Side-chain swaps in a nanobody against a Eubacterium protein

The target is the putative Se/S carrier protein-like domain-containing protein from Eubacterium, possibly a single domain of it: MRDSDYGIIAFENTHSAMTAERVLTGLLDFILMPTPREIAAGCGIAMRLSLEAVPEALAQLDTAGFDSSLRQAYRIITDDGAPRAEALPG

The starting nanobody, numbered sequentially along its chain, is: DVQLVESGGGLVHPGGSLRLSCAASGRTSSIFAMGWFRQAPGKDREFVAAINLILGSTYYADSVQGRFTISRDNDKNSVYLQMNSLKPEDTAVYYCAAALVMYSKYRPEDVDYWGRGTQVTVSS

The predicted pose of the binder on its target:
């Protein structure tokens, strides 16, 4: 794991992205942004977090009843060349 | 670059209303969120309201919730702040703000572009 790596949660649709924003606001620090080009799926809106915060974010979404089929977490690996995405379990 | 031009400020009595406008021009296609901050004399610039231009969601500081409404006109790259039930403590210079991403905390240092500001004065 590199210090410059970060987490991304991608969403299937804009409604699911809005729901995740509402659940996590006030609980975790995040950035809403256009989905990185390294990620080919989702609705074009992504949530960026520190890599370390991703497990807690997913746990909070699960606790709120968020449908896990509507989101996918990634590690963005920023070494050496162009950024690349690695899917994370959860 | 992006340029932001505010209008609609002025003097109003307590309980009155004003509508602020902010027009964005230049390289506006990359703007993810727009909003308003304000700064009273001797105070730090503080968040007022924001709108996510992609999701359409709106956000308000506690001090203005229920009294102010932010809205947008995507065709004209403009956002508006309808300010109702104005109080003397709302007196400030109001700044339009634009950002390329939207942080979950609404800090001035995370804003990418600022307007020049428009004065709002609420006084008897």
């Amino acid at each position: 794991m590199r210090d410059s790596d970060y987490g991304i949660i991608a969403f299937e649709n804009t409604h699911s992205a809005m729901t995740a924003e509402r659940v996590l606001t006030g609980l975790l620090d995040f950035i809403l942004m256009p989905t990185p080009r390294e990620i080919a799926a989702g609705c074009g809106i992504a949530m960026r977090l520190s890599l370390e915060a991703v497990p807690e974010a997913l746990a909070q979404l699960d606790t709120a009843g968020f449908d896990s089929s509507l989101r996918q977490a990634y590690r963005i690996i920023t070494d050496d060349g162009a950024p690349r995405a690695e899917a994370l379990p959860g | 670059d992006v340029q932001l031009v505010e209008s609609g400020g002025g003097l109003v009595h307590p309980g009155g209303s004003l509508r602020l406008s902010c027009a964005a021009s230049g390289r506006t296609s990359s703007i993810f969120a727009m909003g308003w901050f304000r700064q009273a004399p001797g105070k730090d610039r503080e968040f007022v309201a924001a709108i996510n231009l992609i999701l359409g969601s709106t956000y308000y500081a506690d001090s203005v919730q229920g009294r102010f409404t932010i809205s947008r006109d995507n065709d004209k790259n403009s956002v508006y702040l309808q300010m109702n039930s104005l109080k003397p403590e709302d007196t400030a210079v109001y700044y339009c703000a634009a950002a390329l991403v939207m942080y979950s905390k609404y800090r001035p240092e995370d804003v990418d572009y600022w307007g020049r500001g428009t004065q709002v004065t609420v006084s008897s």

All structures and outcomes here are computed predictions, and none has been checked by experiment.

The starting design is the first reference. Its A99, in CDR3, makes no steady contact with the target. What does A99→N do?

Result: Predicted affinity rises, and this candidate becomes the reference. N99 makes no steady contact either. Elsewhere, binder S57 gains a hydrogen bond to target E21 and binder K105 packs against target D29, while binder L55 leaves target T14 and I45. The effect is probably indirect, through loop shape.

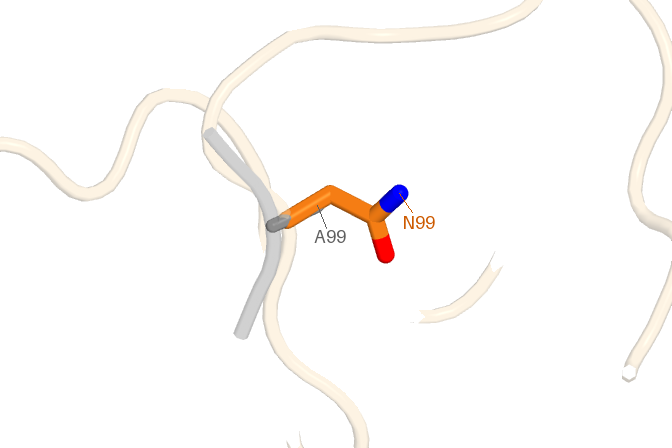
A99→N, with the old side chain gray and the new one orange; target residues, blue in close-ups, are too distant to appear. Here and below, any dashes link polar atoms that lie close in one sampled model; the discussion ignores those that don't recur across predictions.

Binder V101, in CDR3, rests against I31 and M33 on a target strand. How does V101→G fare?

Result: Predicted affinity falls. Glycine only grazes target I31 and L32, so the likely cost is lost hydrophobic packing.

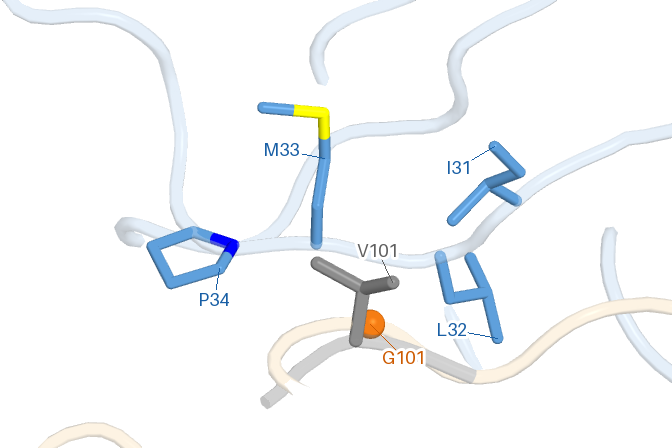
V101→G beside target I31, L32, M33 and P34.

Binder S104, in CDR3, lies against target F30 and hydrogen-bonds to its backbone, including a main-chain pairing. What follows from S104→F?

Result: Predicted affinity drops sharply, and no reliable pose emerges. Phenylalanine lacks the hydroxyl and may be too bulky where the backbones meet.

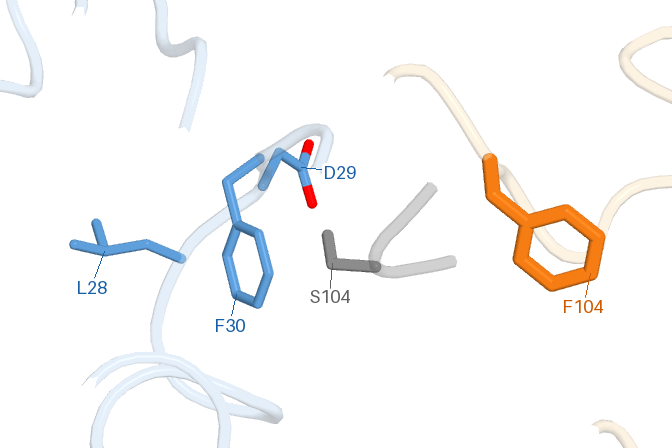
S104→F overlaid on the reference pose, with target L28, D29 and F30.

Binder F32, in CDR1, covers target L32, M33, P34 and I45, while Y103, in CDR3, leans on target I31. What if F32→Y and Y103→L are combined?

Result: There is a large decrease in predicted affinity, with the binding geometry left uncertain. Both swaps alter hydrophobic contacts, and this candidate cannot separate their effects.

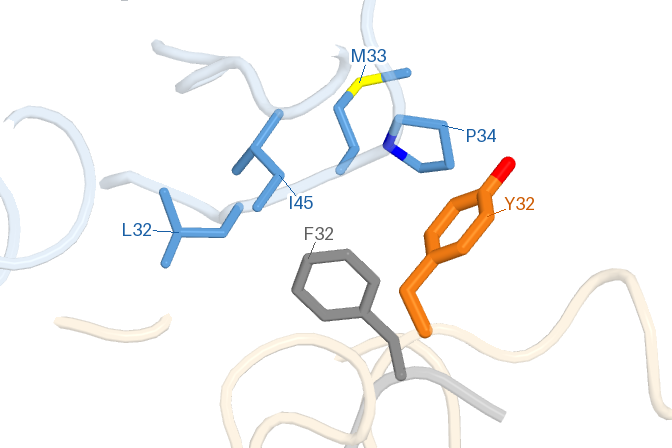
F32→Y near target L32, M33, P34 and I45.

What about changing only the binder tyrosine that leans on target I31, with Y103→Q?

Result: Predicted affinity falls steeply, and the nanobody cannot be placed with confidence. A flexible, polar amide is probably a poor substitute for a broad ring against isoleucine.

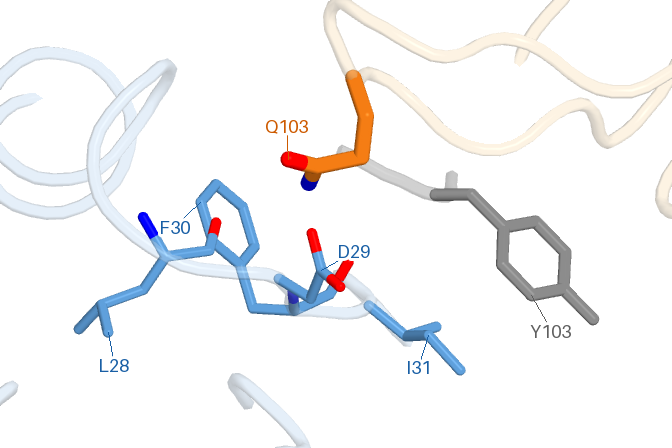
Y103→Q overlaid on the reference pose, with target L28, D29, F30 and I31.

Binder M102, in CDR3, forms a backbone hydrogen bond with the backbone of target L32. What is the effect of M102→L?

Result: A large fall in predicted affinity follows, with no dependable pose. Leucine has the same backbone groups, so the contact does not explain this. Its branched side chain may fit less well than flexible methionine.

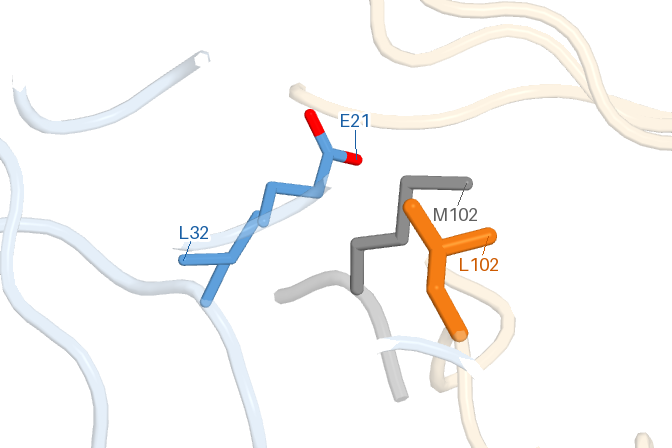
M102→L overlaid on the reference pose, with target E21 and L32.

In CDR3, binder L100 just brushes target P34, and Y106 has no lasting target contact. What do L100→K and Y106→W do together?

Result: Predicted affinity increases, and both swaps enter the reference. K100 still only brushes P34, and W106 has no steady partner. Binder L55 regains target I45, binder F32 loses it, and binder K105 gives up its packing and salt bridge with target D29. These shifts do not explain the gain, and neither swap can be credited alone.

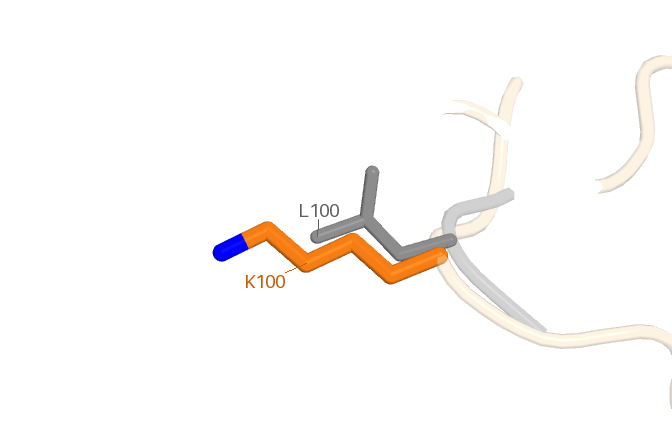
L100→K, with no target residue near enough to draw.

Binder Y103 still lies against target I31. How does Y103→K compare?

Result: Predicted affinity decreases greatly, although lysine keeps contact with I31 and binder F32 recovers target I45. A slender, charged chain apparently cannot replace the ring's flat surface.

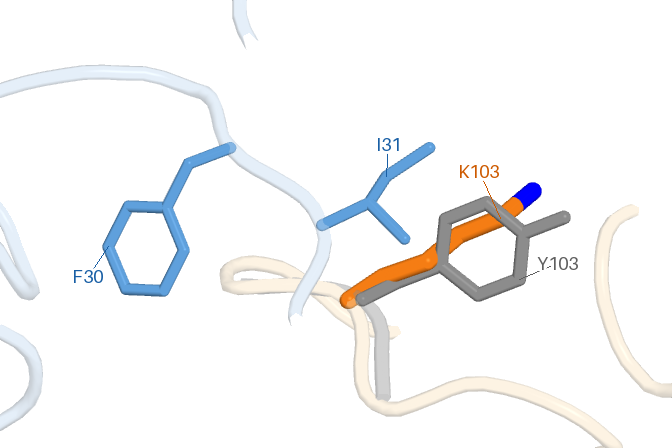
Y103→K beside target F30 and I31.

Binder V101 continues to pack against target I31 and M33. What happens with V101→D?

Result: Predicted affinity plunges. Aspartate touches the same residues, and binder F32 picks up target I45. The likely penalty is stripping water from a charge placed against hydrophobic side chains.

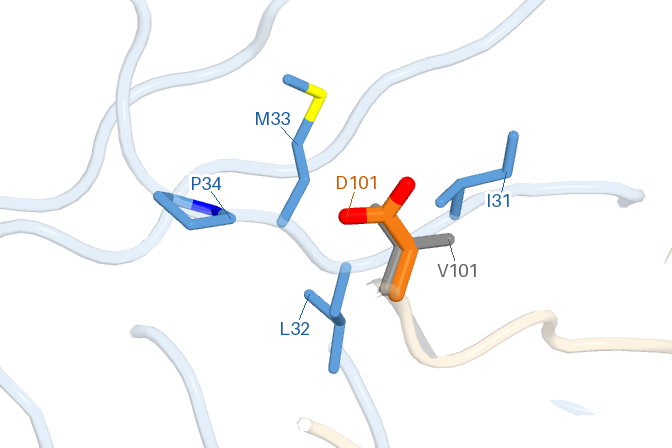
V101→D beside target I31, L32, M33 and P34.

Y103→S keeps a hydroxyl but removes the binder ring next to target I31. Where does this candidate land?

Result: Predicted affinity falls far below that of the reference, and the pose is unresolved. As with glutamine and lysine, the missing aromatic surface is the probable cause.

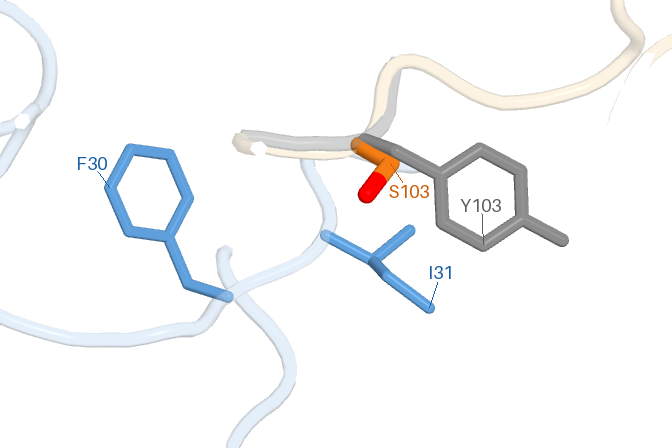
Y103→S near target F30 and I31.

Binder F32 now packs against target L32, M33 and P34. What comes of F32→G?

Result: The fall in predicted affinity is large. Glycine holds no steady contact and binder L55 loses target I45, though binder S104 adds a hydrogen bond to the backbone of target L28. Removing the ring probably leaves a hydrophobic patch uncovered.

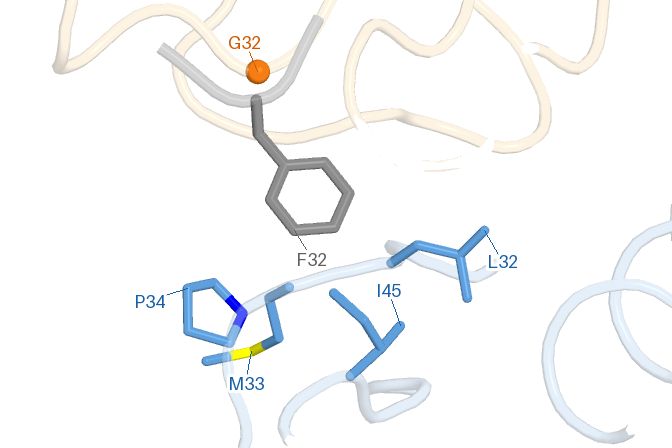
F32→G near target L32, M33, P34 and I45.

Binder Y59, in CDR2, both packs against and hydrogen-bonds to target E21 and T25. What does Y59→H change?

Result: Predicted affinity is about level, so the reference keeps tyrosine. Histidine retains only the hydrogen bond to E21, suggesting that the other contacts add little.

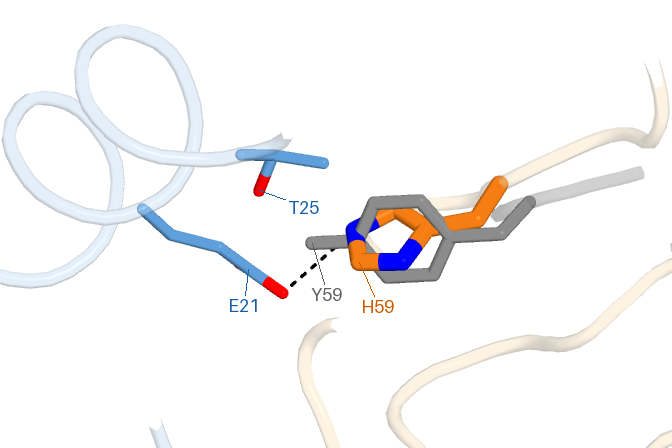
Y59→H beside target E21 and T25.

Binder L55, in CDR2, touches M18 on a target helix and I45 on a target strand. How does L55→F perform?

Result: Predicted affinity rises, making this the reference. F55 keeps both partners and reaches target T14, A17 and L32 as well. Binder F32 regains target I45 as binder I54 loses it. The larger ring seems to fill the mostly nonpolar space between helix and strands more completely.

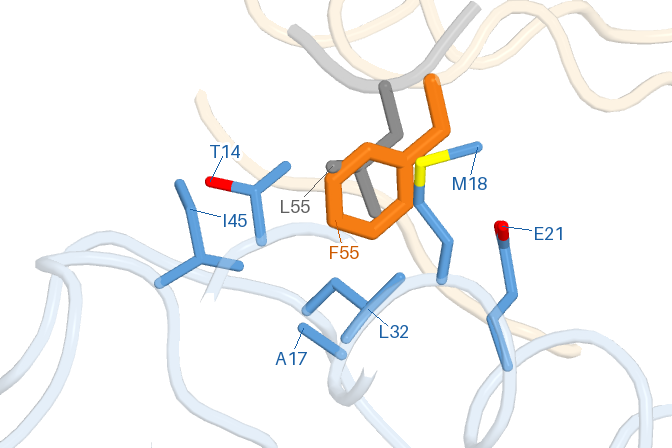
L55→F among target T14, A17, M18, E21, L32 and I45.

Binder V101 sits on target I31 and M33, and binder S104 hydrogen-bonds to the backbone of target F30. What do V101→Y and S104→K yield as a pair?

Result: Predicted affinity decreases steeply, and no trustworthy pose is found. Both replacements are larger and may crowd the paired backbones, but either could be responsible.

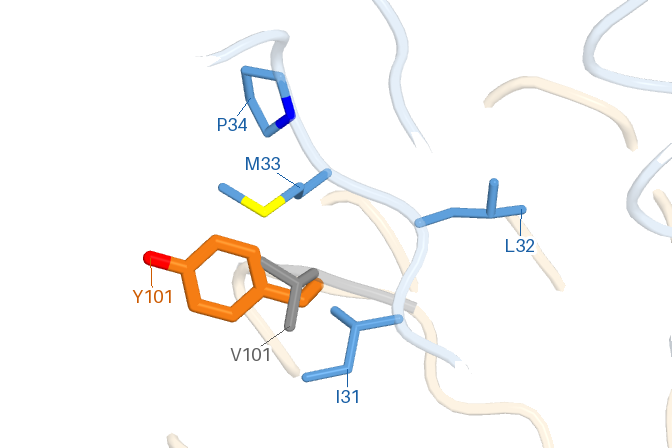
V101→Y overlaid on the reference pose, with target I31, L32, M33 and P34.

Binder F32 once more spans target L32, M33, P34 and I45. What does F32→Y do by itself?

Result: Predicted affinity decreases. Tyrosine keeps these contacts except I45, and packing against target E21 passes from binder Y59 to F55. The added hydroxyl probably suits this nonpolar patch poorly.

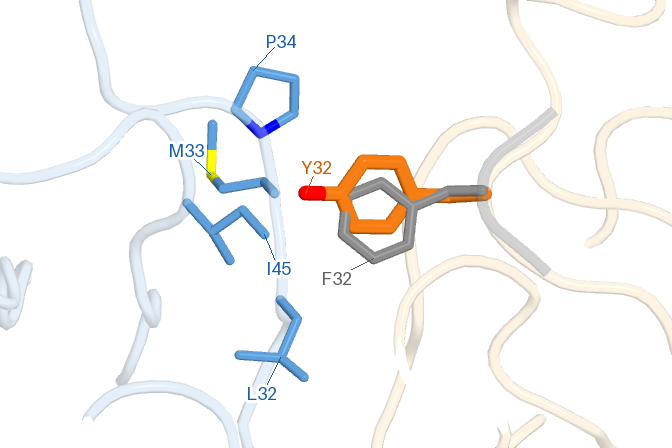
F32→Y beside target L32, M33, P34 and I45.

And F32→W, which puts a larger binder ring at the same site on target L32, M33, P34 and I45?

Result: Predicted affinity is essentially unchanged, and phenylalanine stays. Tryptophan keeps all these partners, while binder F55 adds packing against target E21. The site seems to accept a larger, mostly nonpolar ring without rewarding it.

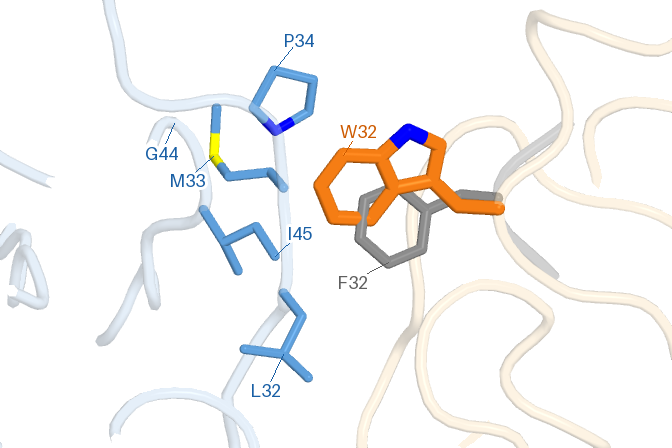
F32→W beside target L32, M33, P34, G44 and I45.

The best design overall carries L55→F, A99→N, L100→K and Y106→W. Its modelled interface is confident, and its predicted affinity is far above that of the start.

Its sequence is: DVQLVESGGGLVHPGGSLRLSCAASGRTSSIFAMGWFRQAPGKDREFVAAINLIFGSTYYADSVQGRFTISRDNDKNSVYLQMNSLKPEDTAVYYCAANKVMYSKWRPEDVDYWGRGTQVTVSS

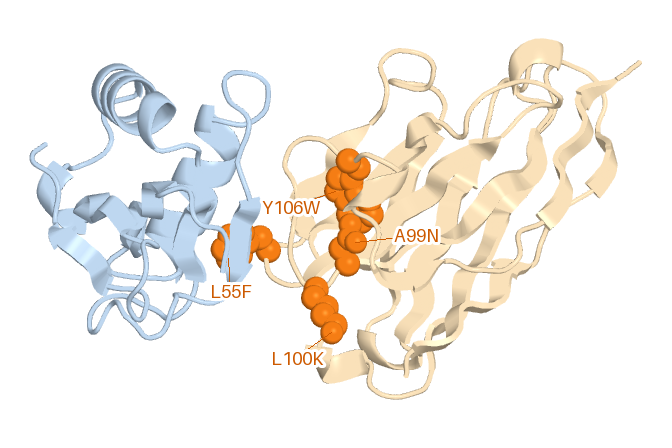
The final complex, with the target pale blue, the binder pale orange and side chains that differ from the start as orange spheres.

Against this target, the predictions favor hydrophobic cover around a CDR3 whose backbone pairs with target F30 and L32. In that stretch they favor nonpolar valine at binder position 101, methionine over leucine at 102, aromatic tyrosine at 103 and small serine at 104. Phenylalanine or tryptophan at binder position 32 covers target L32, M33, P34 and I45, and phenylalanine at 55 bridges helix and strands. Target E21 takes hydrogen bonds from binder N52, S57 and Y59, with histidine an even trade at 59. The salt bridge to target D29 appears dispensable, and positions with little direct contact can still matter.

The predictions argue against charge at binder positions 101 and 103, glycine at 32 or 101, tyrosine at 32, loss of the ring at 103 and bulk at 104.